The surface this antibody Fv covers on its target, a fucolectin-like protein from sharks and rays (Elasmobranchii), is made almost entirely of loops, rich in arginine, histidine and phenylalanine. All structures here are computer models, and every effect on binding is predicted from them rather than measured.

Target sequence: MMKLAHVLVFAFLWGVFHLGNSHENLVAGVRATQSTTGRHFANANNAIDGNHDSLFHHSSCSLTFRQCNPWWRVDLERHFRIFVVRITNVRSQRNFLNGAEIRIGDSLENNGNNNTLCAKIVNIPSGATRDFFCANPRGVHGRFLNIILPICRNRLIICEVEAYGFHDPH

Starting antibody: VH: QVQLVQSGAEVKKPGASVKVSCKAFGYTFTDHAMHWVRQAPGQGLEWVGWILPLNGKTNYAQKFQGRVTMTRDTSISTAYMELSRLRSDDTAVYYCARPLDTPDPFDIWGQGTMVTVSS VL: DIQMTQSPSSVSASVGDRVTIACRASESVGYDLNWYQQRPGKAPQLLIYAADNLQSGVPSRFSGSGSGTDFTLTINSLQPEDFATYYCQQEGIRSNTFGGGTKLEIK

Co-folded model of the target and the binder:
Amino acid sequence: MMKLAHVLVFAFLWGVFHLGNSHENLVAGVRATQSTTGRHFANANNAIDGNHDSLFHHSSCSLTFRQCNPWWRVDLERHFRIFVVRITNVRSQRNFLNGAEIRIGDSLENNGNNNTLCAKIVNIPSGATRDFFCANPRGVHGRFLNIILPICRNRLIICEVEAYGFHDPH
Amino acid sequence: QVQLVQSGAEVKKPGASVKVSCKAFGYTFTDHAMHWVRQAPGQGLEWVGWILPLNGKTNYAQKFQGRVTMTRDTSISTAYMELSRLRSDDTAVYYCARPLDTPDPFDIWGQGTMVTVSS
Amino acid sequence: DIQMTQSPSSVSASVGDRVTIACRASESVGYDLNWYQQRPGKAPQLLIYAADNLQSGVPSRFSGSGSGTDFTLTINSLQPEDFATYYCQQEGIRSNTFGGGTKLEIK
């Protein structure tokens, strides 16, 4: 159970995030990669191009092959402490995103998929955008942000990823 | 009612060009890719290529590269396939086909357009 | 381009029989293999997508299996309306290819 002091610190940091100049999307101007690319117009960078269009055939989403444990990763190029990740799901009657894990850290061991869990992506509706706050109220430190769907025989499709936090050089 | 309605049969001489149309009904034309598939008489299916109607991006099978041009007119929800320098072995039924809401297989097919190339 | 080889090219069977049709890809396509039915004079219709997922409205006597390079379509308890040609299709990064087809004739 979270103590009152932790609730107030978390609420304050969240409020500063919404009111301050730290609204900069940490993925702006960086590059992403993914485990496989299922169509040549659906590369990993489509998920960080600032286009929240959720219709796949508008060429605005990343896409993997159907495989086990499909993943997507962005290199933030610097070290950050990340508090919230915003995710835009594809418009579809099928699930290509819910159940995925957001992992943040400095290691590329297992393509970065063994880094610290920030959050699980749950209950994001077809074509919707949702915020996922890292479970650690002090945020999660890292240079690499991964999204991994730990199931077999499925694709990972992501139409937009945004990340918010502060520079953290240590 | 979701459907694809194609232009009528065509008879052409070798060396000519043909342009087949495919009009979409019952869905937002720009929300889906459009594929073209042909079938010579008594033969199997052969994929020709696709177009993304929103932005006009295309991708053609290598066999047709340089002879096929796919276009669309979003104001009338219509896709086009033009094949140039026709040969007798281009005689086929040409289908347009629509994939699902993601890059899954073709759930809606046009009725087909017979193109006959004969001297 | 990935080559798709279907076998047999034709098969004759009786109502109630089990029929198996094979499809082989020249290189791995993972699970991205679909099956279509084409009745004479008609456009193809989707039966199975992603190797083993039955399309809505397709009878449960149809099933698919396989991954990588080797795939199978099975029709259990063949019915008269199953007289048709069957095609496999791979979905690749840059291209789609169909198998040569298998004509199913009902005795």

The prefixes H: and L: mark the antibody's heavy and light chains, and residues without a prefix belong to the target. Numbering runs sequentially along each chain rather than following an antibody scheme. Each variant is built on the current lead, initially the starting antibody.

H:Pro103, in CDR-H3, rests against Arg39, Phe56 and Leu63, with a backbone hydrogen bond to Arg39, while H:Leu52 in CDR-H2 grazes His57 and Ser59. Does H:Leu52Trp + H:Pro103Tyr weaken binding? Yes, it is predicted to, severely. No reliable bound arrangement emerges. The larger rings may crowd the interface, though either mutation could be responsible.

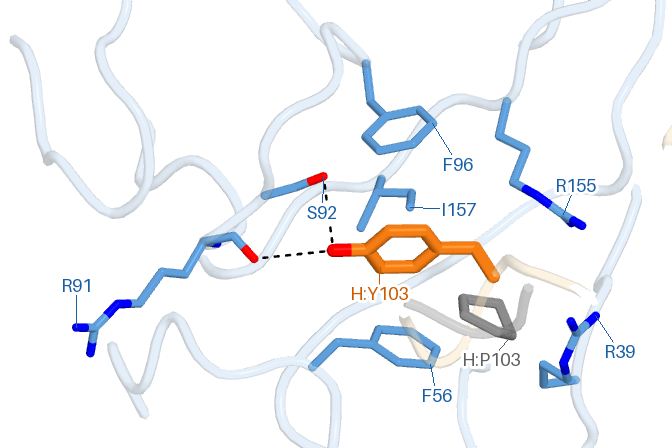
H:Pro103Tyr near Arg39, Phe56 and Arg155, with the old side chain gray, the new one orange and target residues blue. Dashes in these pictures mark polar contacts in a single prediction; the text goes by what most predictions agree on, which may be fewer bonds.

H:Thr102 in CDR-H3 touches Ile157 and hydrogen-bonds to Arg94 and, through its backbone, His57. L:Arg94 in CDR-L3 only brushes His40. Can H:Thr102Ser + L:Arg94Lys out-bind the current lead? No, it falls short in the prediction. The lysine remains marginal, and the serine merely skims its neighbours, suggesting that threonine's methyl group helps seat the loop.

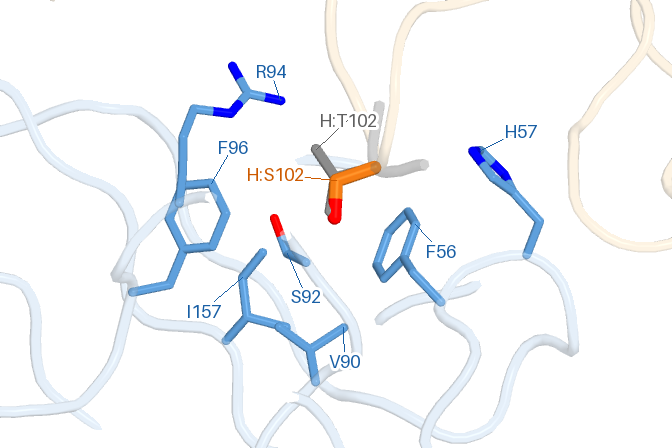
H:Thr102Ser among His57, Arg94, Phe96 and Ile157.

L:Asp32 in CDR-L1 forms salt bridges with Arg66 and Arg155, as L:Glu91 in CDR-L3 does with Arg39. Is binding enhanced by L:Asp32Leu + L:Glu91Arg? No, predicted binding is greatly diminished. The antibody cannot be placed with confidence, probably because it loses acidic partners for these arginines and brings a positive charge among them.

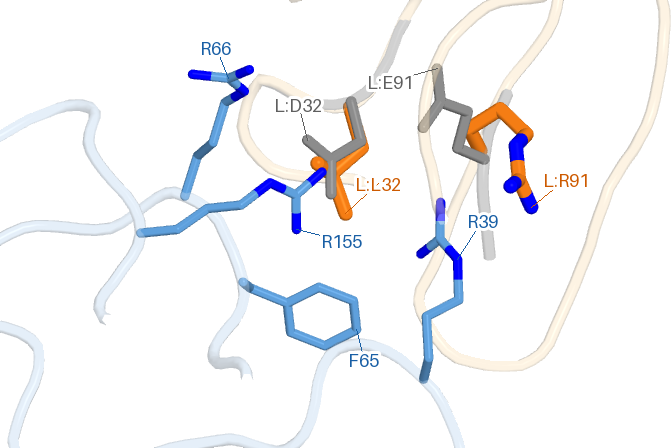
L:Asp32Leu + L:Glu91Arg laid onto the earlier design's pose, beside Arg39, Arg66 and Arg155.

H:Ala33 in CDR-H1 touches His57, L:Tyr31 lies against Arg66 and Arg153, L:Asp52 pairs with Arg153, and L:Arg94 grazes His40. Does H:Ala33Thr + L:Tyr31Pro + L:Asp52Tyr + L:Arg94Ser weaken binding? Yes, in the model it does. Threonine and serine keep the old contacts, but proline loses Arg153 and tyrosine replaces the salt bridge with packing. H:Trp50 and H:Asn59 also leave His40. Any of these losses could contribute.

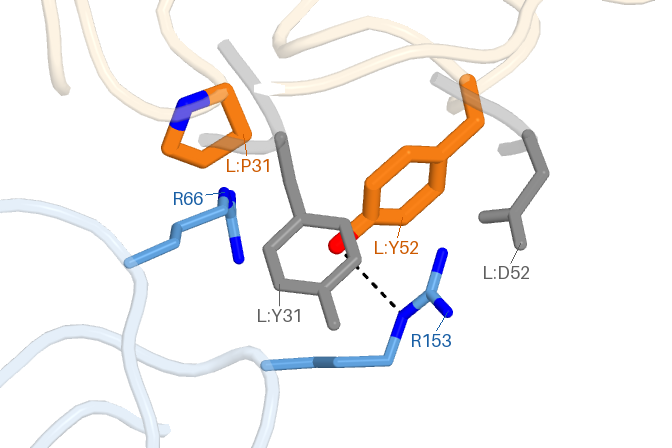
L:Tyr31Pro + L:Asp52Tyr beside Arg66 and Arg153.

Can H:Pro103His, which changes only the proline nestled against Arg39, Phe56 and Leu63, out-bind the current lead? No, it is predicted to fall far short. No dependable complex forms in the model. Histidine may be too bulky for this spot, or may fail to preserve the loop's shape.

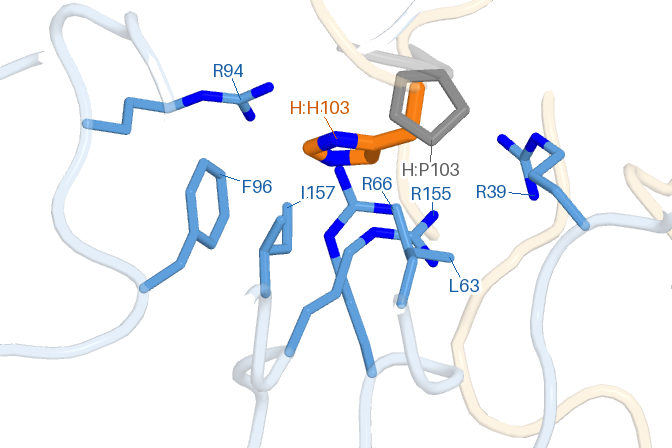
H:Pro103His among Arg39, Leu63, Arg66 and Arg155.

H:Leu54 in CDR-H2 leans on His58. Is binding enhanced by H:Leu54Tyr? Yes, predicted binding is greatly enhanced, and this variant becomes the current lead. Tyrosine meets the same histidine, so no new partner explains the gain. Its flat aromatic ring plausibly fits the imidazole better than branched leucine does.

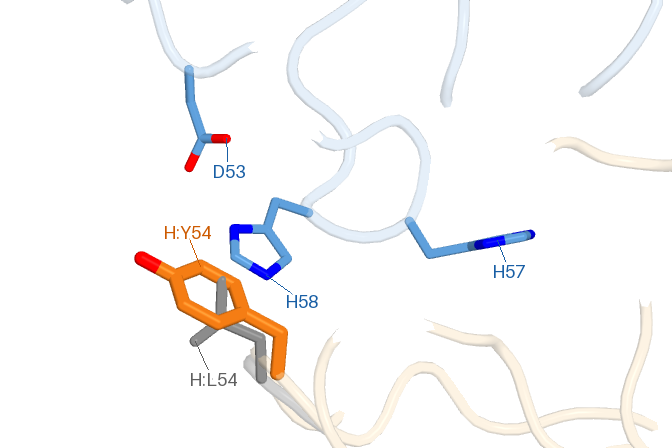
H:Leu54Tyr beside Asp53, His57 and His58.

In the same loop, H:Lys57 hydrogen-bonds to Ser59. Does H:Lys57Thr weaken binding? No, computed binding looks unaffected, and the lysine stays. Threonine makes no lasting contact and H:Asn55 also releases Ser59, while L:Ile93 gains a backbone hydrogen bond with His40. The Ser59 bonds may be worth little, or their loss may be offset.

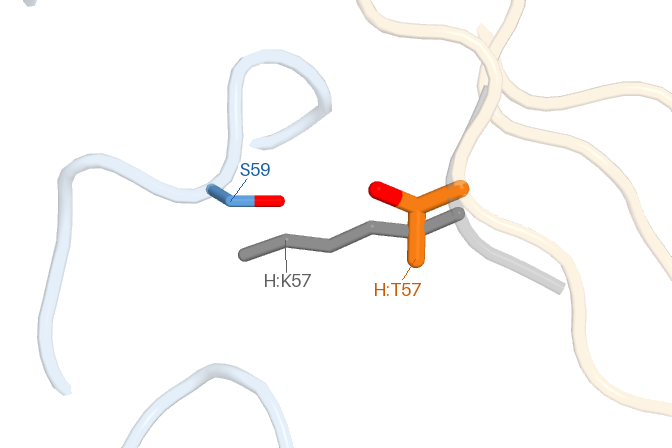
H:Lys57Thr beside Ser59.

H:Ala33 and H:Tyr54 contact His57 and His58 respectively. H:Thr102 bonds to Arg94 and touches Phe96 and Ile157, while H:Pro103 sits against Arg39, Phe56 and Leu63. Can H:Ala33Tyr + H:Tyr54Leu + H:Thr102Met + H:Pro103Gln out-bind the current lead? No, the model puts it far behind and finds no convincing placement. Removing the favourable tyrosine probably hurts, and the enlarged side chains elsewhere may add crowding.

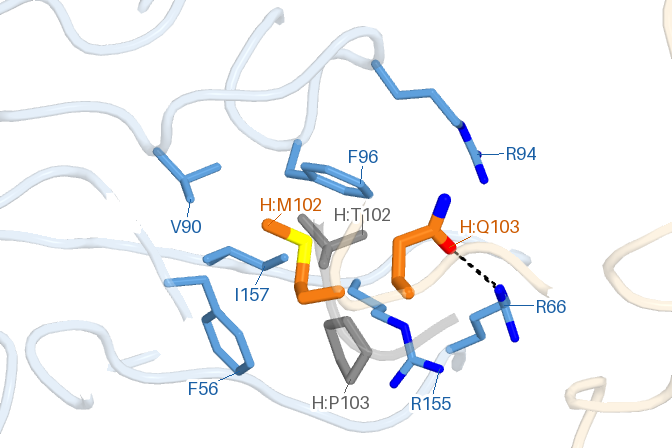
H:Thr102Met + H:Pro103Gln among Phe56, Arg94, Phe96 and Ile157.

H:Asp101 in CDR-H3 hydrogen-bonds to Ser92 and forms a salt bridge with Arg94. Is binding enhanced by H:Asp101Ile? No, it is predicted to be diminished. Isoleucine offers only a backbone hydrogen bond to His57, and H:Thr102 loses its bond to Arg94. The aspartate likely helps hold that arginine against the loop.

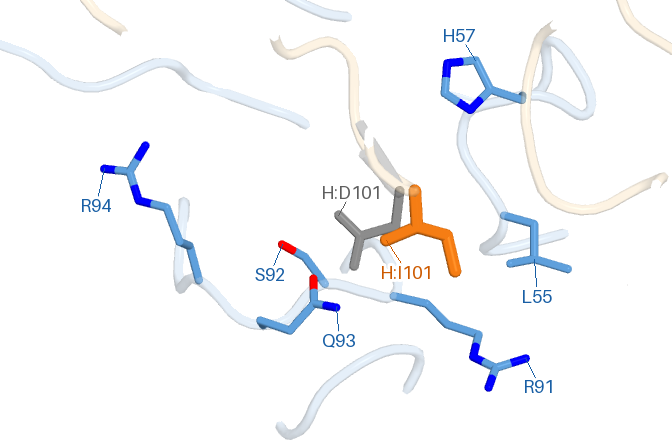
H:Asp101Ile near His57, Ser92 and Arg94.

With H:Tyr54 on His58 and H:Thr102 engaging Arg94, Phe96 and Ile157, does H:Tyr54Leu + H:Thr102Val weaken binding? Yes, by a wide predicted margin. Leucine still reaches His58, while valine, lacking a hydroxyl for Arg94, settles against Phe56 and Val90. Undoing the earlier tyrosine gain could explain much of the drop, so valine's own cost is uncertain.

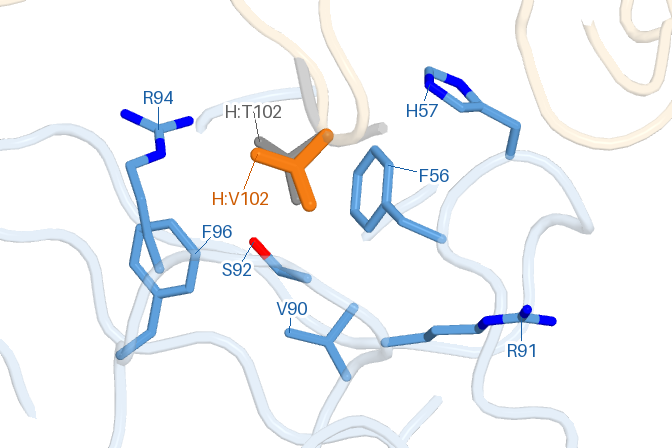
H:Thr102Val among Phe56, Val90, Arg94 and Phe96.

H:Ala33 presents just a methyl group to His57. Can H:Ala33Leu out-bind the current lead? No, it is expected to fall short. Leucine reaches Phe41 as well as His57, but H:Asn55 loses its hydrogen bond to Ser59. The added bulk may nudge neighbouring loops out of place, so extra contact need not mean a better fit.

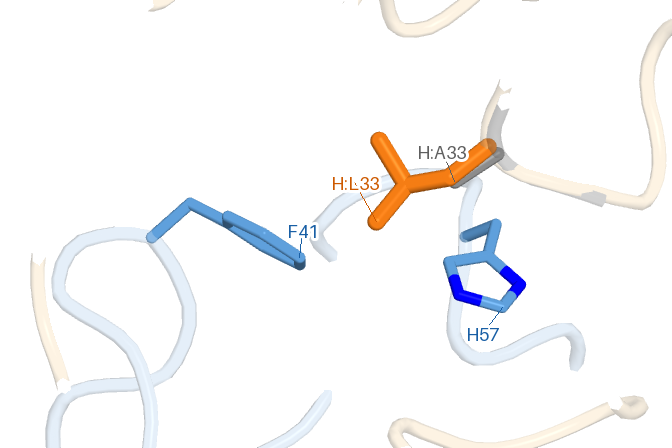
H:Ala33Leu beside Phe41 and His57.

L:Asp32 pairs with Arg66 and Arg155, whereas L:Asn96 in CDR-L3 has no consistent partner on the target. Is binding enhanced by L:Asp32Glu + L:Asn96Asp? Yes, modelled binding is enhanced, and both mutations join the current lead. Glutamate keeps the salt bridges, packs against Phe65 and Arg66, and bonds to the Arg66 backbone. L:Asp96 takes over the Arg39 salt bridge from L:Glu91. Longer reach and added negative charge may both help.

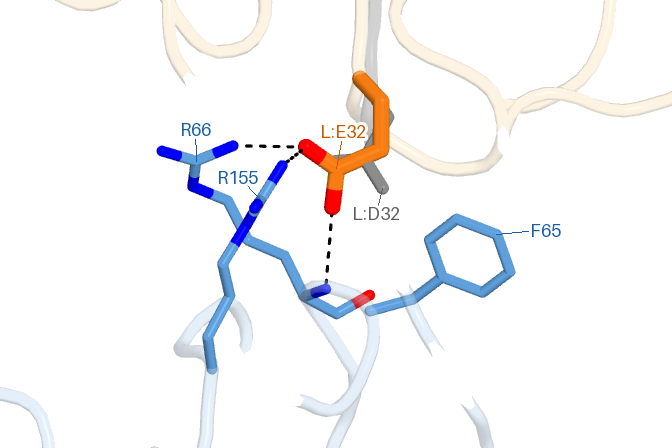
L:Asp32Glu beside Phe65, Arg66 and Arg155.

H:His32 grazes His57, H:Pro103 still lies against Arg39, Phe56 and Leu63, L:Gly30 makes no stable contact, and L:Ile93 runs along Thr37 to His40. Does H:His32Tyr + H:Pro103Asp + L:Gly30Tyr + L:Ile93Glu weaken binding? No, it strengthens predicted binding, and the whole set is carried forward.

H:Asp103 forms a salt bridge with Arg39 and a hydrogen bond to His57, and L:Tyr30 reaches Thr36, Phe65 and Gln67. L:Glu93 keeps the backbone pairing with His40, while H:Tyr32 stays peripheral. A compact acid may suit H:103 where larger neutral residues did not, but no single mutation can take the credit.

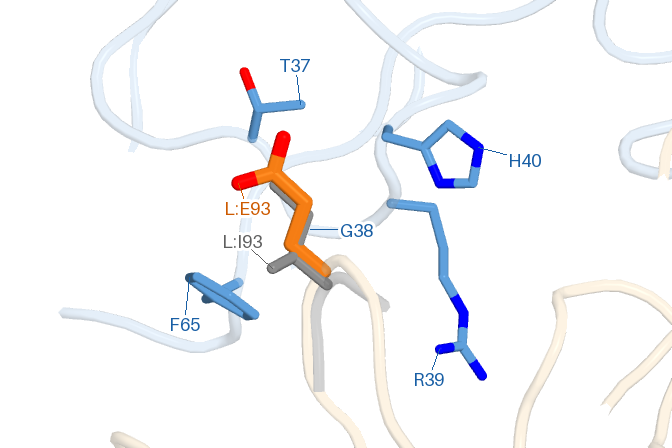
L:Ile93Glu alongside Thr37, Gly38, Arg39 and His40.

H:Asp31 touches Leu55, H:Asp103 pairs with Arg39, H:Asp104 with Arg66, Arg94 and Arg155, and L:Glu91 now with Arg155. Can H:Asp31Ile + H:Asp103Trp + H:Asp104Trp + L:Glu91Asp out-bind the current lead? No, its computed binding falls far short. Isoleucine retains Leu55 and the tryptophans lie against arginines, but the salt bridges from H:103, H:104 and L:91 disappear. Broad packing seems a poor substitute for charge pairing here.

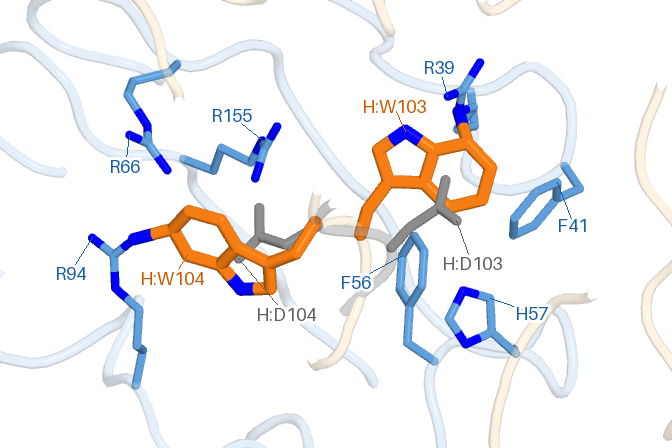
H:Asp103Trp + H:Asp104Trp among Arg39, Arg66, Arg94 and Arg155.

L:Glu32 engages Phe65, Arg66 and Arg155, and L:Arg94 now rests on His40. Is binding enhanced by L:Glu32Asp + L:Arg94Gly? No, it is diminished in the model. Aspartate keeps the same partners, but glycine nearly loses His40, and backbone hydrogen bonds from H:Ala33, H:Thr102 and L:Gly92 vanish, although others contacts appear. A shorter acid or a more flexible CDR-L3 could be shifting the fit.

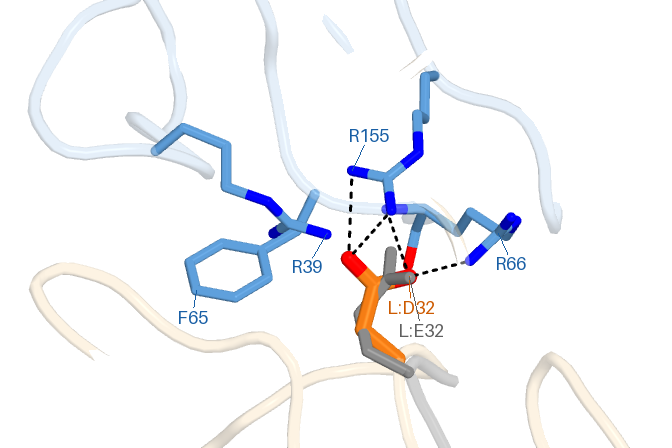
L:Glu32Asp near Arg39, Phe65, Arg66 and Arg155.

L:Glu32 pairs with Arg66 and Arg155, while L:Glu93 lies against Thr37, Arg39 and His40. Does L:Glu32Tyr + L:Glu93Arg weaken binding? Yes, the predicted loss is large. Tyrosine touches Phe65 and Arg155 but cannot form salt bridges, and the new arginine keeps backbone bonding to His40 while losing Arg39. Making the light chain less acidic again appears to be a poor match for this basic patch.

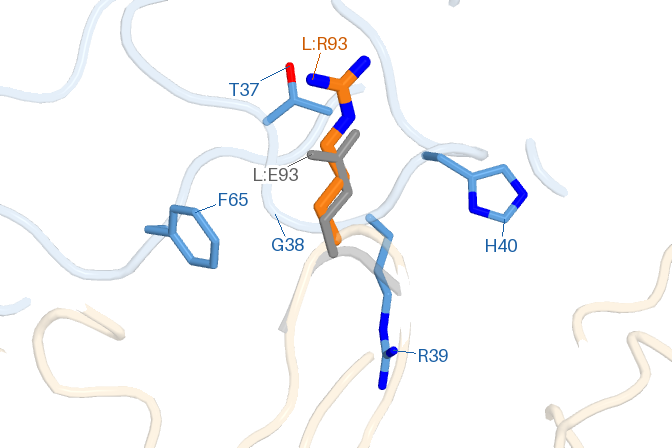
L:Glu93Arg alongside Thr37, Gly38, Arg39 and His40.

The best design overall carries H:His32Tyr + H:Leu54Tyr + H:Pro103Asp + L:Gly30Tyr + L:Asp32Glu + L:Ile93Glu + L:Asn96Asp. Its interface is confidently modelled, and it is predicted to bind far better than the starting antibody.

Final sequence: VH: QVQLVQSGAEVKKPGASVKVSCKAFGYTFTDYAMHWVRQAPGQGLEWVGWILPYNGKTNYAQKFQGRVTMTRDTSISTAYMELSRLRSDDTAVYYCARPLDTDDPFDIWGQGTMVTVSS VL: DIQMTQSPSSVSASVGDRVTIACRASESVYYELNWYQQRPGKAPQLLIYAADNLQSGVPSRFSGSGSGTDFTLTINSLQPEDFATYYCQQEGERSDTFGGGTKLEIK

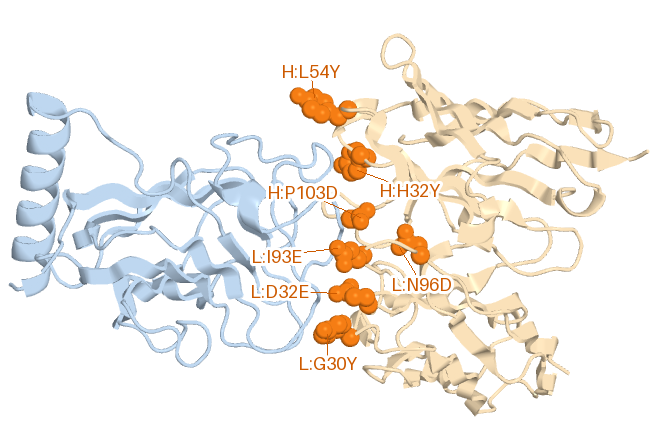
The whole final complex, with the target pale blue, the antibody pale orange and side chains that differ from the start as orange spheres.

Against this target, the predictions favour acidic side chains facing the arginines. H:Asp103 and L:Asp96 meet Arg39, while H:Asp104, L:Glu32 and L:Glu91 share the cluster of Arg66, Arg94 and Arg155. L:Asp52 meets Arg153, and H:101, beside Ser92, does better with aspartate than isoleucine. They also favour tyrosine at H:54 against His58, the only gain traced to a single mutation. Tyrosine at L:30 and glutamate at L:93 are supported only as part of a group.

Near His57 and Phe56, the models prefer compact residues: alanine at H:33, threonine at H:102, and aspartate or proline at H:103. They argue against adding bulk there, even when it creates contacts, and against replacing the arginine-facing acids with hydrophobic, aromatic or positively charged side chains.